# Fitting a minibinder to a RimJ/RimL family N-acetyltransferase

How can one small protein cover nonpolar side chains while also satisfying the charges and backbone groups beside them? That is the problem posed by this site on a RimJ/RimL family protein N-acetyltransferase from Micromonosporaceae. Burying nonpolar surface is generally favorable, but polar groups that give up water need new partners.

Target sequence: MIELRRWVAADVPALVDAYADPVLRAGTRLHCTTPAEASAWIAMHDEGWAAGTRYGFAVVKDALVLGTVALKRPDPAGPRGEVGYWTVAAARGRGVAPRAVGLLTGWAFVEFPGLAAIDLFHRLGNPASCRVAVKSGYRYAETLPPEAPGRDGGHRHVRARGAAANPGQAVPAPGRVVL

Starting minibinder, 77 residues: MARARRRLRRIRERLRRERLSPAARAAAERAYRALIAEILREQIGSDSVRMEDGPDPATGRLVFVIRLDGSGYDRVA

Folding the sequences together gives this model.
């Protein structure tokens, strides 16, 4: 049983615990390493909900916080969004992320009539996220150049309104998941 | 699906525009959540999709509660 719910103040200890994992910190820009930082992170999500620019959910199973999934809409009137997510170390490899991303995506297209497409980005060195994108129906769209010398490039995957979990999707390049 | 989406649009407009009593607002919000869940169940092909109140209803945001069997995530995706 997976639930998506709003982040609440009672989740502060779970956020701090999650960010004790250096893998999570390496994959994220904002870090909740103290209760004050976790409270600020929750407040940012509350502000995003109010402004219509970010819709963050806690991913919960059996009363345990297993991660987050969020829809970003920097232009709330615009046709595009972006999905971001992470899972705690103990939840990885168990289908949590694809389910959470899929649920968020379904909700987003029902909730926002003007939303036409959602992007999912990942670095080339993150094949797990590529698998999450494919399993969530996010079709490969393009390879992106590195932001700086010595850094990985990335993928942009996309899911458009009304797209099925894709028949006939192009096979990813060698060295990635081959379907 | 078109009928449910028209009802959803009408309830959104009602919640946005009308001055509703607390009881009428709560009822409209329940109907809103039920319609979202109905649309999601049809899109996913699973009868186990539910919308429930979250641990902090003071934020006023809907909480998705999805109950799927072990293979259900493929249908959501």
């Amino acid at each position: 049983m997976i639930e998506l719910r709003r982040w609440v103040a009672a989740d502060v200890p779970a956020l701090v615990d999650a960010y004790a994992d250096p893998v999570l910190r390496a994959g994220t820009r904002l870090h909740c390493t103290t209760p004050a930082e976790a409270s600020a992170w929750i407040a940012m999500h509350d502000e995003g909900w109010a402004a219509g620019t970010r819709y963050g959910f806690a991913v919960v199973k059996d009363a345990l916080v297993l991660g987050t999934v969020a829809l970003k809409r920097p232009d709330p009137a615009g046709p595009r969004g972006e999905v971001g997510y992470w899972t705690v170390a103990a939840a990885r490899g168990r289908g949590v992320a694809p389910r959470a991303v899929g649920l968020l995506t379904g909700w987003a297209f029902v909730e926002f009539p003007g939303l036409a497409a959602i992007d999912l980005f990942h670095r080339l060195g993150n094949p797990a996220s590529c698998r999450v994108a494919v399993k969530s129906g996010y079709r490969y769209a393009e390879t992106l150049p590195p932001e700086a010398p010595g850094r990985d490039g990335g993928h942009r995957h996309v899911r458009a309104r009304g797209a099925a979990a894709n028949p006939g999707q192009a096979v990813p390049a060698p060295g990635r998941v081959v379907l | 699906m078109a009928r449910a989406r028209r009802r959803l649009r009408r309830i959104r407009e009602r919640l946005r525009r009308e001055r509703l009593s607390p009881a009428a607002r709560a009822a409209a919000e329940r109907a809103y959540r039920a319609l979202i869940a109905e649309i999601l169940r049809e899109q996913i092909g699973s009868d186990s999709v539910r919308m429930e109140d979250g641990p902090d209803p003071a934020t006023g945001r809907l909480v998705f509660v999805i109950r799927l069997d072990g293979s259900g995530y493929d249908r959501v995706a």

All structures here, and all verdicts on whether binding strengthens, weakens or holds steady, come from computation rather than experiment. Each round alters the current lead, the best design so far, and is compared with it. Residues belong to the binder unless marked as the target's.

Round 1. What does Y32K+L40M+I44M do in the second helix?

Prediction: Predicted affinity increases, and the variant becomes the current lead. Y32 hydrogen-bonds to target E111, whereas the positive K32 forms a salt bridge with it, as R12 now does too. Flexible M40 keeps leucine's contacts with target G106 and W107 and also reaches target V110. M44, like I44, only grazes the surface around target L103. Charge pairing and fuller nonpolar coverage may both help, but their shares cannot be separated.

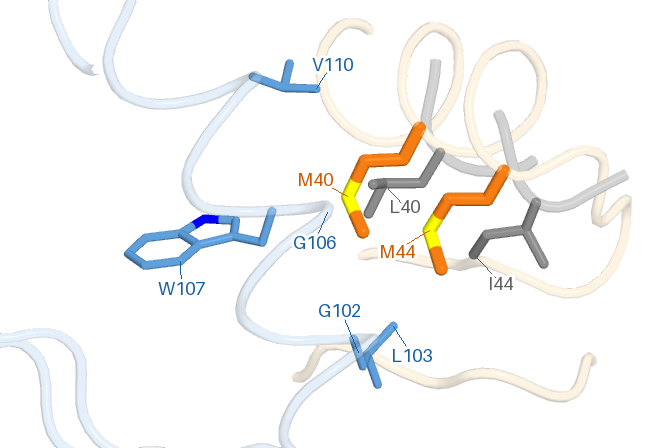
L40M+I44M beside target G102, L103, G106, W107 and V110, with old side chains gray, new ones orange and target residues blue. These views use one predicted model apiece and draw its polar contacts as dashes; some don't hold up in repeat predictions, and the text doesn't count them.

Round 2. How does R12Q+V49I fare?

Prediction: This is a better predicted binder, and both substitutions carry forward. In the first helix, Q12 retains a hydrogen bond to the backbone of target E111 but gives up arginine's other contacts, including the salt bridge. Loop residue 49, previously without a lasting contact, now rests against target L103, and I36 gains contact with target E111. The added packing may outweigh the lost charge pair.

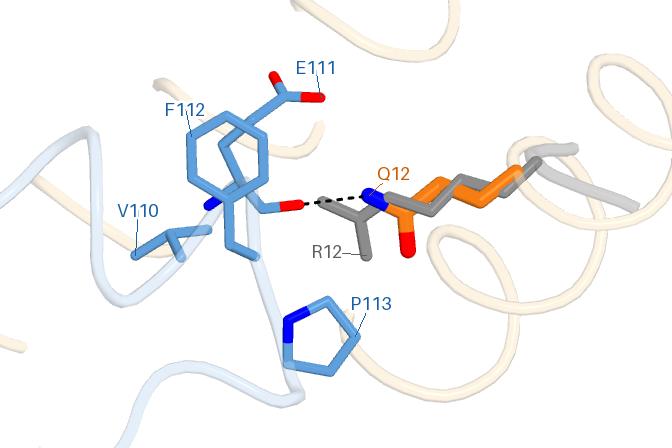
R12Q with target V110, E111, F112 and P113.

Round 3. What follows from the loop substitutions I49F+Y73K?

Prediction: Predicted affinity decreases, so the current lead stands. F49 meets target L103 as isoleucine does, while K73 brushes target R99 where tyrosine has no stable contact. The ring may fit less well, or lysine may be repelled by the arginine.

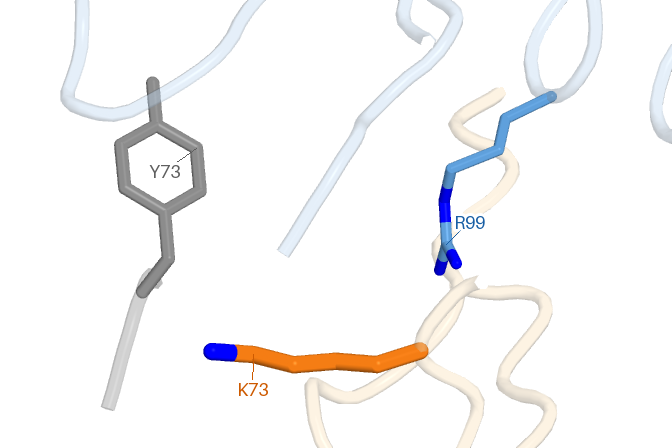
Y73K near target R99, with the old binder laid onto the new pose.

Round 4. Does L68V+D69N change anything?

Prediction: Predicted affinity is about the same, and neither substitution is kept. On the second strand, V68 preserves the backbone hydrogen bond to target I2 and adds contact with target L103. Loop residue 69 still skims target M1 and now also target R99. Binder R5 comes near the like-charged target R161, possibly offsetting any gain.

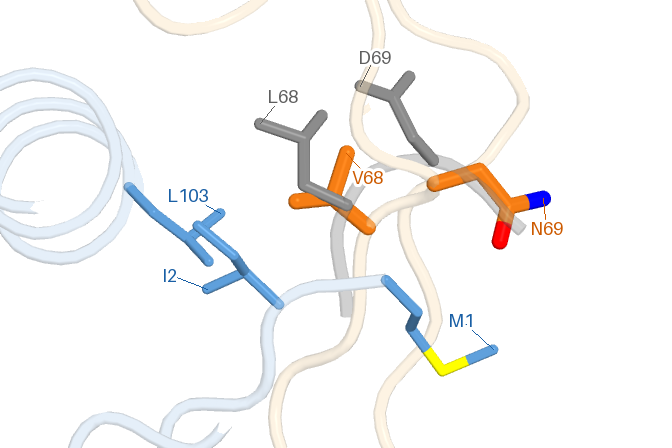
L68V+D69N with target M1, I2 and L103.

Round 5. What is the effect of M51I+R61E?

Prediction: The variant is a comparable predicted binder, and the current lead stays. On the first strand, I51 largely loses methionine's contact with target W107. Loop residue 61, unengaged as arginine, just reaches target V8 as glutamate. New packing by L8, V63 and L68, against target V110, R5 and I2 respectively, may compensate for the loss.

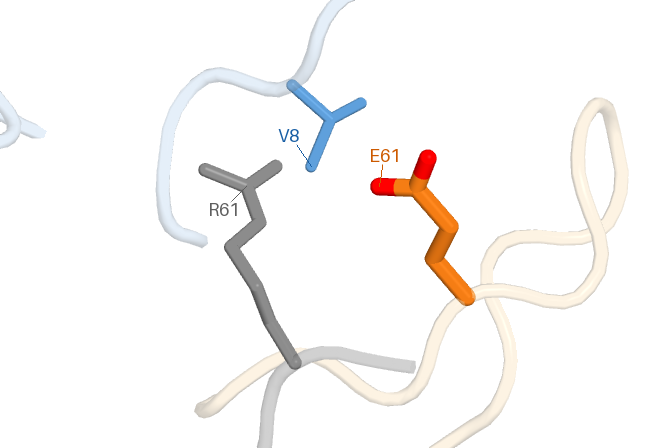
R61E near target V8, with the old binder superimposed on the new pose.

Round 6. What happens with I36R+M51W?

Prediction: Predicted affinity decreases sharply, and the pair is dropped. In the current lead, I36 lies against target V110 and E111, and M51 against target W107. The variant cannot be placed reliably, so its contacts are unknown. Burying a charge or crowding in a bulky ring could each disrupt this largely nonpolar patch.

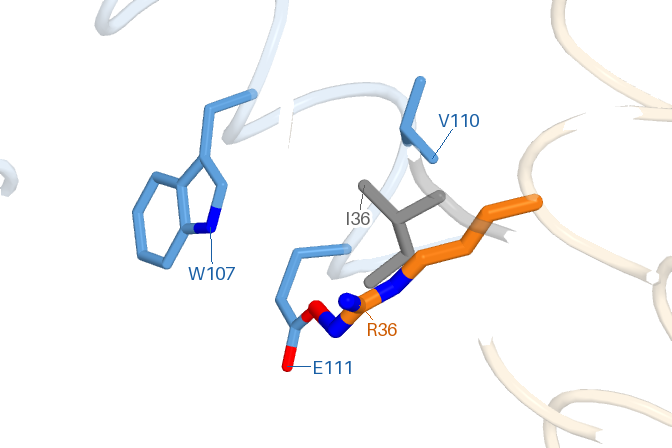
I36R with target W107, V110 and E111.

Round 7. How does Q43R+L68I+R75N compare?

Prediction: It is a far poorer predicted binder and is discarded. Beforehand, Q43 in the second helix lightly touches target V110, L68 bonds to the backbone of target I2, and loop residue R75 has no regular partner. Afterward no dependable binding arrangement emerges, so contacts cannot identify the cause.

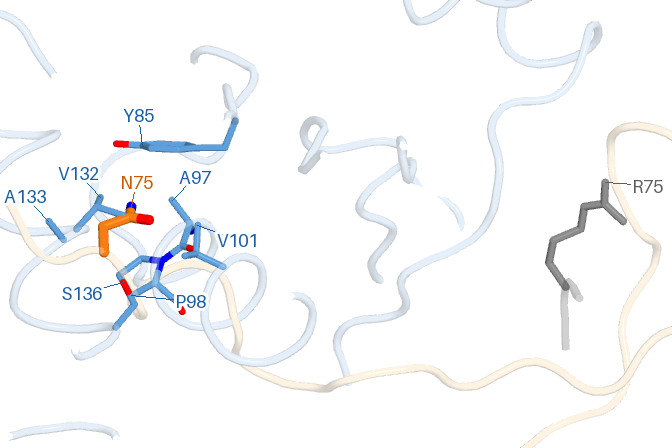
R75N with the variant laid onto the earlier design's pose, showing target Y85, A97, P98, V101, V132, A133 and S136.

Round 8. What comes of V65P+R75M?

Prediction: A large decrease in predicted affinity leaves the current lead in place. V65 sits in the second strand against target E3 and R5, while R75 is unengaged. The variant's position on the target is uncertain. Proline lacks a backbone amide hydrogen and often distorts strands, making it a plausible cause, though R75M may contribute.

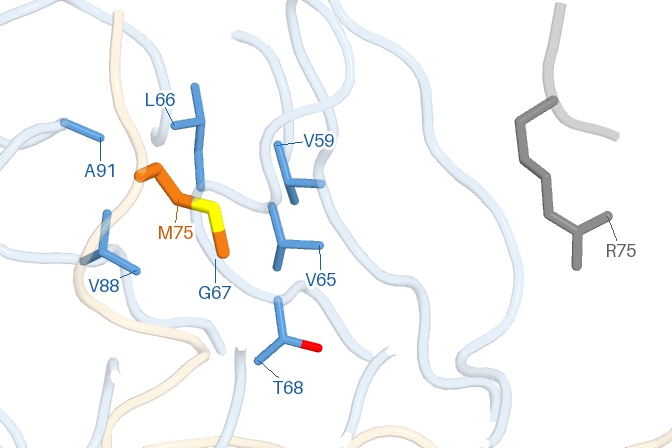
R75M with the variant laid onto the earlier design's pose, showing target V59, V65, L66, G67, T68, V88 and A91.

Round 9. What does L8M+R61K do?

Prediction: The result is a poorer predicted binder, which is not retained. In the first helix, M8 presses on target V110, which leucine only grazes, and residue 61 remains without a steady partner. However, the binder shifts and I36 loses contact with target E111, suggesting that a closer local contact can come at a cost to the overall fit.

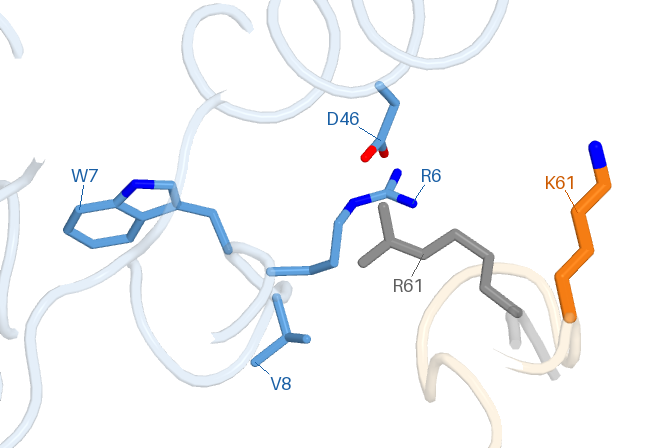
R61K with target R6, W7, V8 and D46.

Round 10. How does the design respond to R17T+V63G?

Prediction: Its predicted affinity increases, making this the current lead. Position 17 in the first helix makes no lasting contact either way, and G63 gives up valine's contact with target R6. Q12 gains a hydrogen bond to target E111 as I36 loses its packing there. Glycine might relax the loop, but the contacts do not clearly explain the gain.

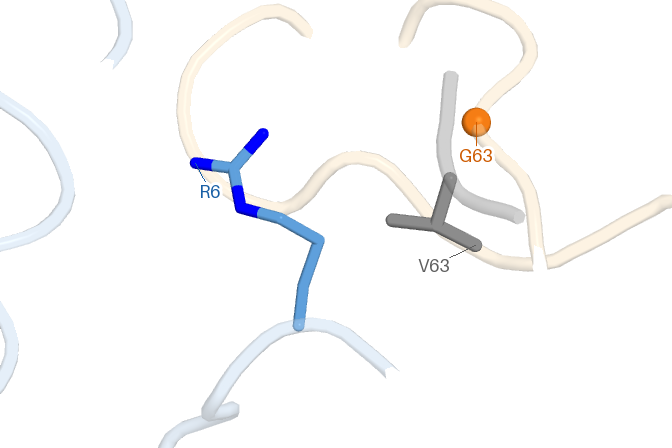
V63G beside target R6.

Round 11. What about V65L+L68W in the second strand?

Prediction: The pair gives a better predicted binder and is carried forward. W68 keeps the backbone bond to target I2 and the contact with target L103, and its broad ring also lies against target R99. L65 retains target R5 but leaves target E3. Elsewhere, I36, P55 and T59 gain contacts, while I49 and P57 lose theirs and D56 loses a salt bridge to target R6. Tryptophan suits both leucine and arginine neighbors, which may explain the gain, although much changes at once.

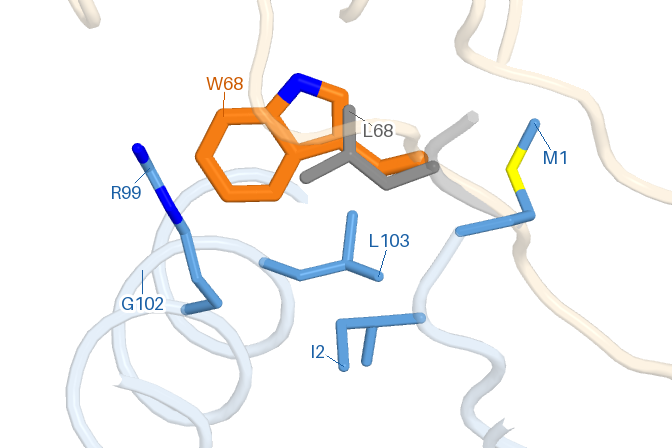
L68W with target M1, I2, R99, G102 and L103.

Round 12. Where does W68I+R75F take the design?

Prediction: Predicted affinity decreases steeply, and the current lead holds. I68 keeps the bond to target I2 and still touches target R99 and L103, while F75 loses arginine's faint contact with target A164. The binder shifts: F64 gains target W107, but T59 leaves target D46 and D69 leaves target M1. A smaller side chain at 68 or the lost charge at 75 may unsettle the fit.

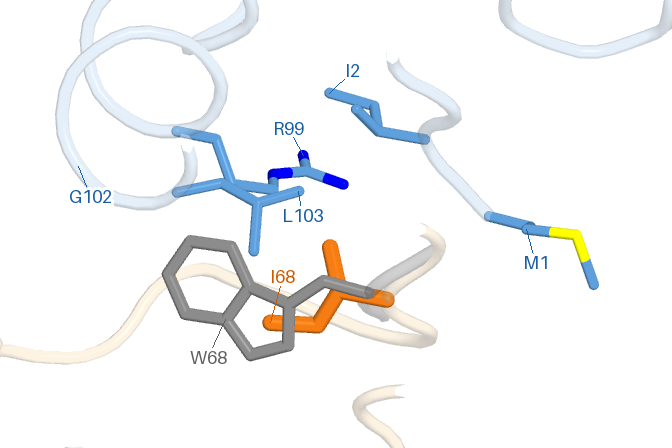
W68I with target M1, I2, R99, G102 and L103.

Round 13. What results from W68Y+V76N?

Prediction: This is a much poorer predicted binder and is set aside. Y68 keeps tryptophan's partners and even adds a hydrogen bond to target R99. Loop residue 76 loses its light touch on target G162 and A164. I49, D56 and A58 gain interactions, but M40, T59 and I66 lose contact with target V110, D46 and L103 respectively. The new interactions apparently fail to repay the lost packing, and either substitution could be responsible.

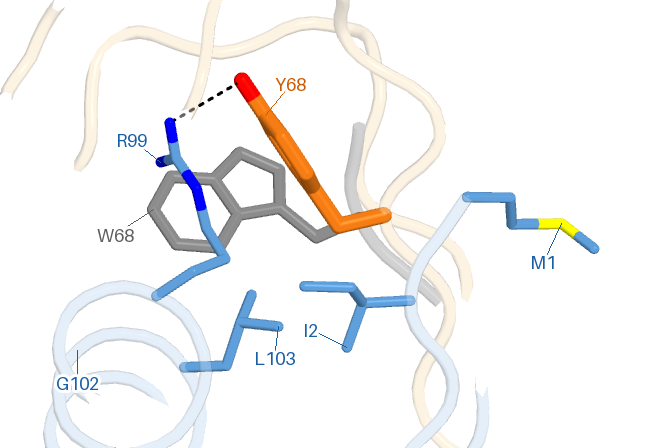
W68Y with target M1, I2, R99, G102 and L103.

Round 14. How does R61E+R75K perform in the loops?

Prediction: Predicted affinity increases, and the variant takes over as the current lead. E61 forms a salt bridge with target R6, where arginine has no steady contact. K75 stays positive and trades a glancing contact with target A164 for one with target K135. The new charge pair is the likelier explanation. R61E makes no such bridge in round 5, so its value seems to depend on the surrounding sequence.

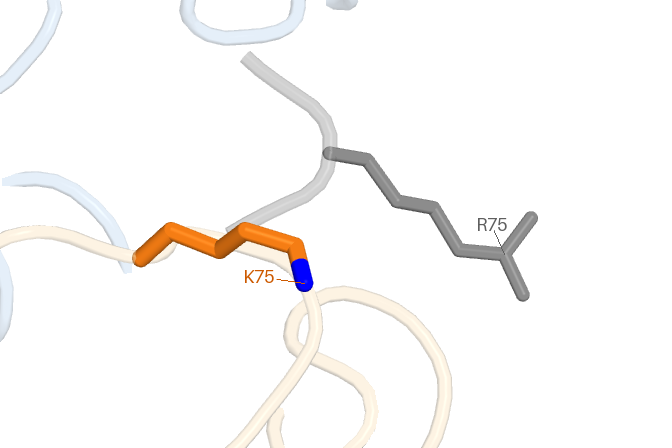
R75K with the old binder laid onto the new pose and no target residue close enough to draw.

Round 15. What does L65V+S71A bring?

Prediction: Predicted affinity is essentially unchanged, so the current lead remains. V65 touches target E3 in place of target R5, loop residue 71 stays unengaged, and Y73 gains contact with target R99. Since restoring valine appears to cost little, W68 is probably the more important substitution of round 11.

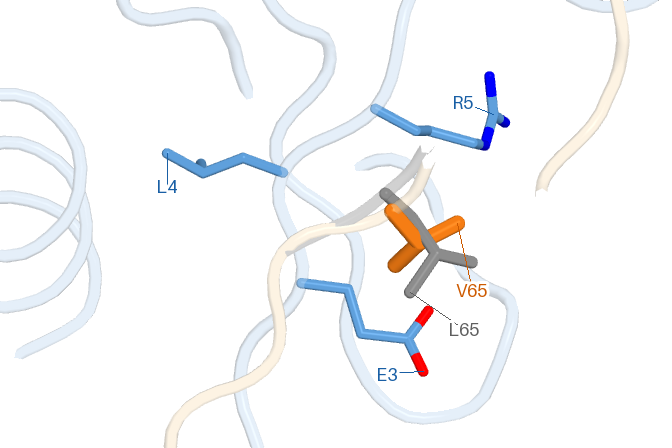
L65V with target E3, L4 and R5.

The best design overall comes from round 14. It is a far better predicted binder than the start, has a confidently modelled interface, and carries R12Q+R17T+Y32K+L40M+I44M+V49I+R61E+V63G+V65L+L68W+R75K.

Final sequence: MARARRRLRRIQERLRTERLSPAARAAAERAKRALIAEIMREQMGSDSIRMEDGPDPATGELGFLIRWDGSGYDKVA

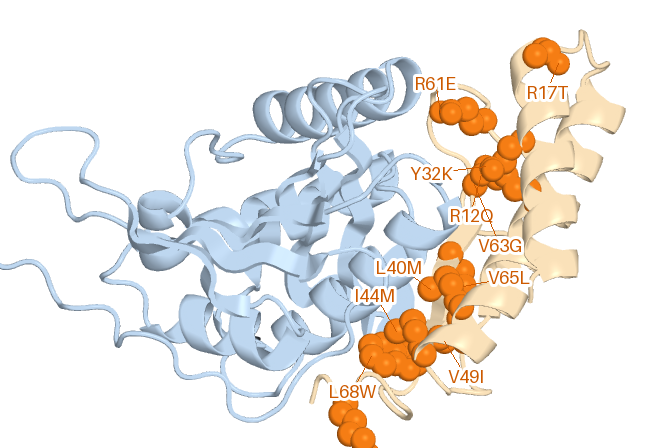
The final complex, with the target pale blue, the binder pale orange and side chains that differ from the start as orange spheres.

What does this target want from a binder?

The predictions favor a nonpolar center, with I36, I39 and M40 covering target V110, and M40 and M51 meeting target W107. Alongside it, the second strand pairs with the target's backbone, I66 with target L4 and W68 with target I2. This strand carries large nonpolar side chains: F64 against target W49 and F57, I66 against target F57, L103 and W107, and W68 across target R99, G102 and L103. Either leucine or valine appears to serve at 65.

Around that center, the predictions favor complementary polar groups: K32 and Q12 at target E111, and E61, R67 and D74 opposite target R6, E3 and R159 respectively.

They disfavor variants with proline in the pairing strand, arginine at 36 together with tryptophan at 51, isoleucine or tyrosine at 68, or an uncharged residue at 75. Each of these appears only alongside other substitutions, so the cautions apply most firmly to the combinations tried.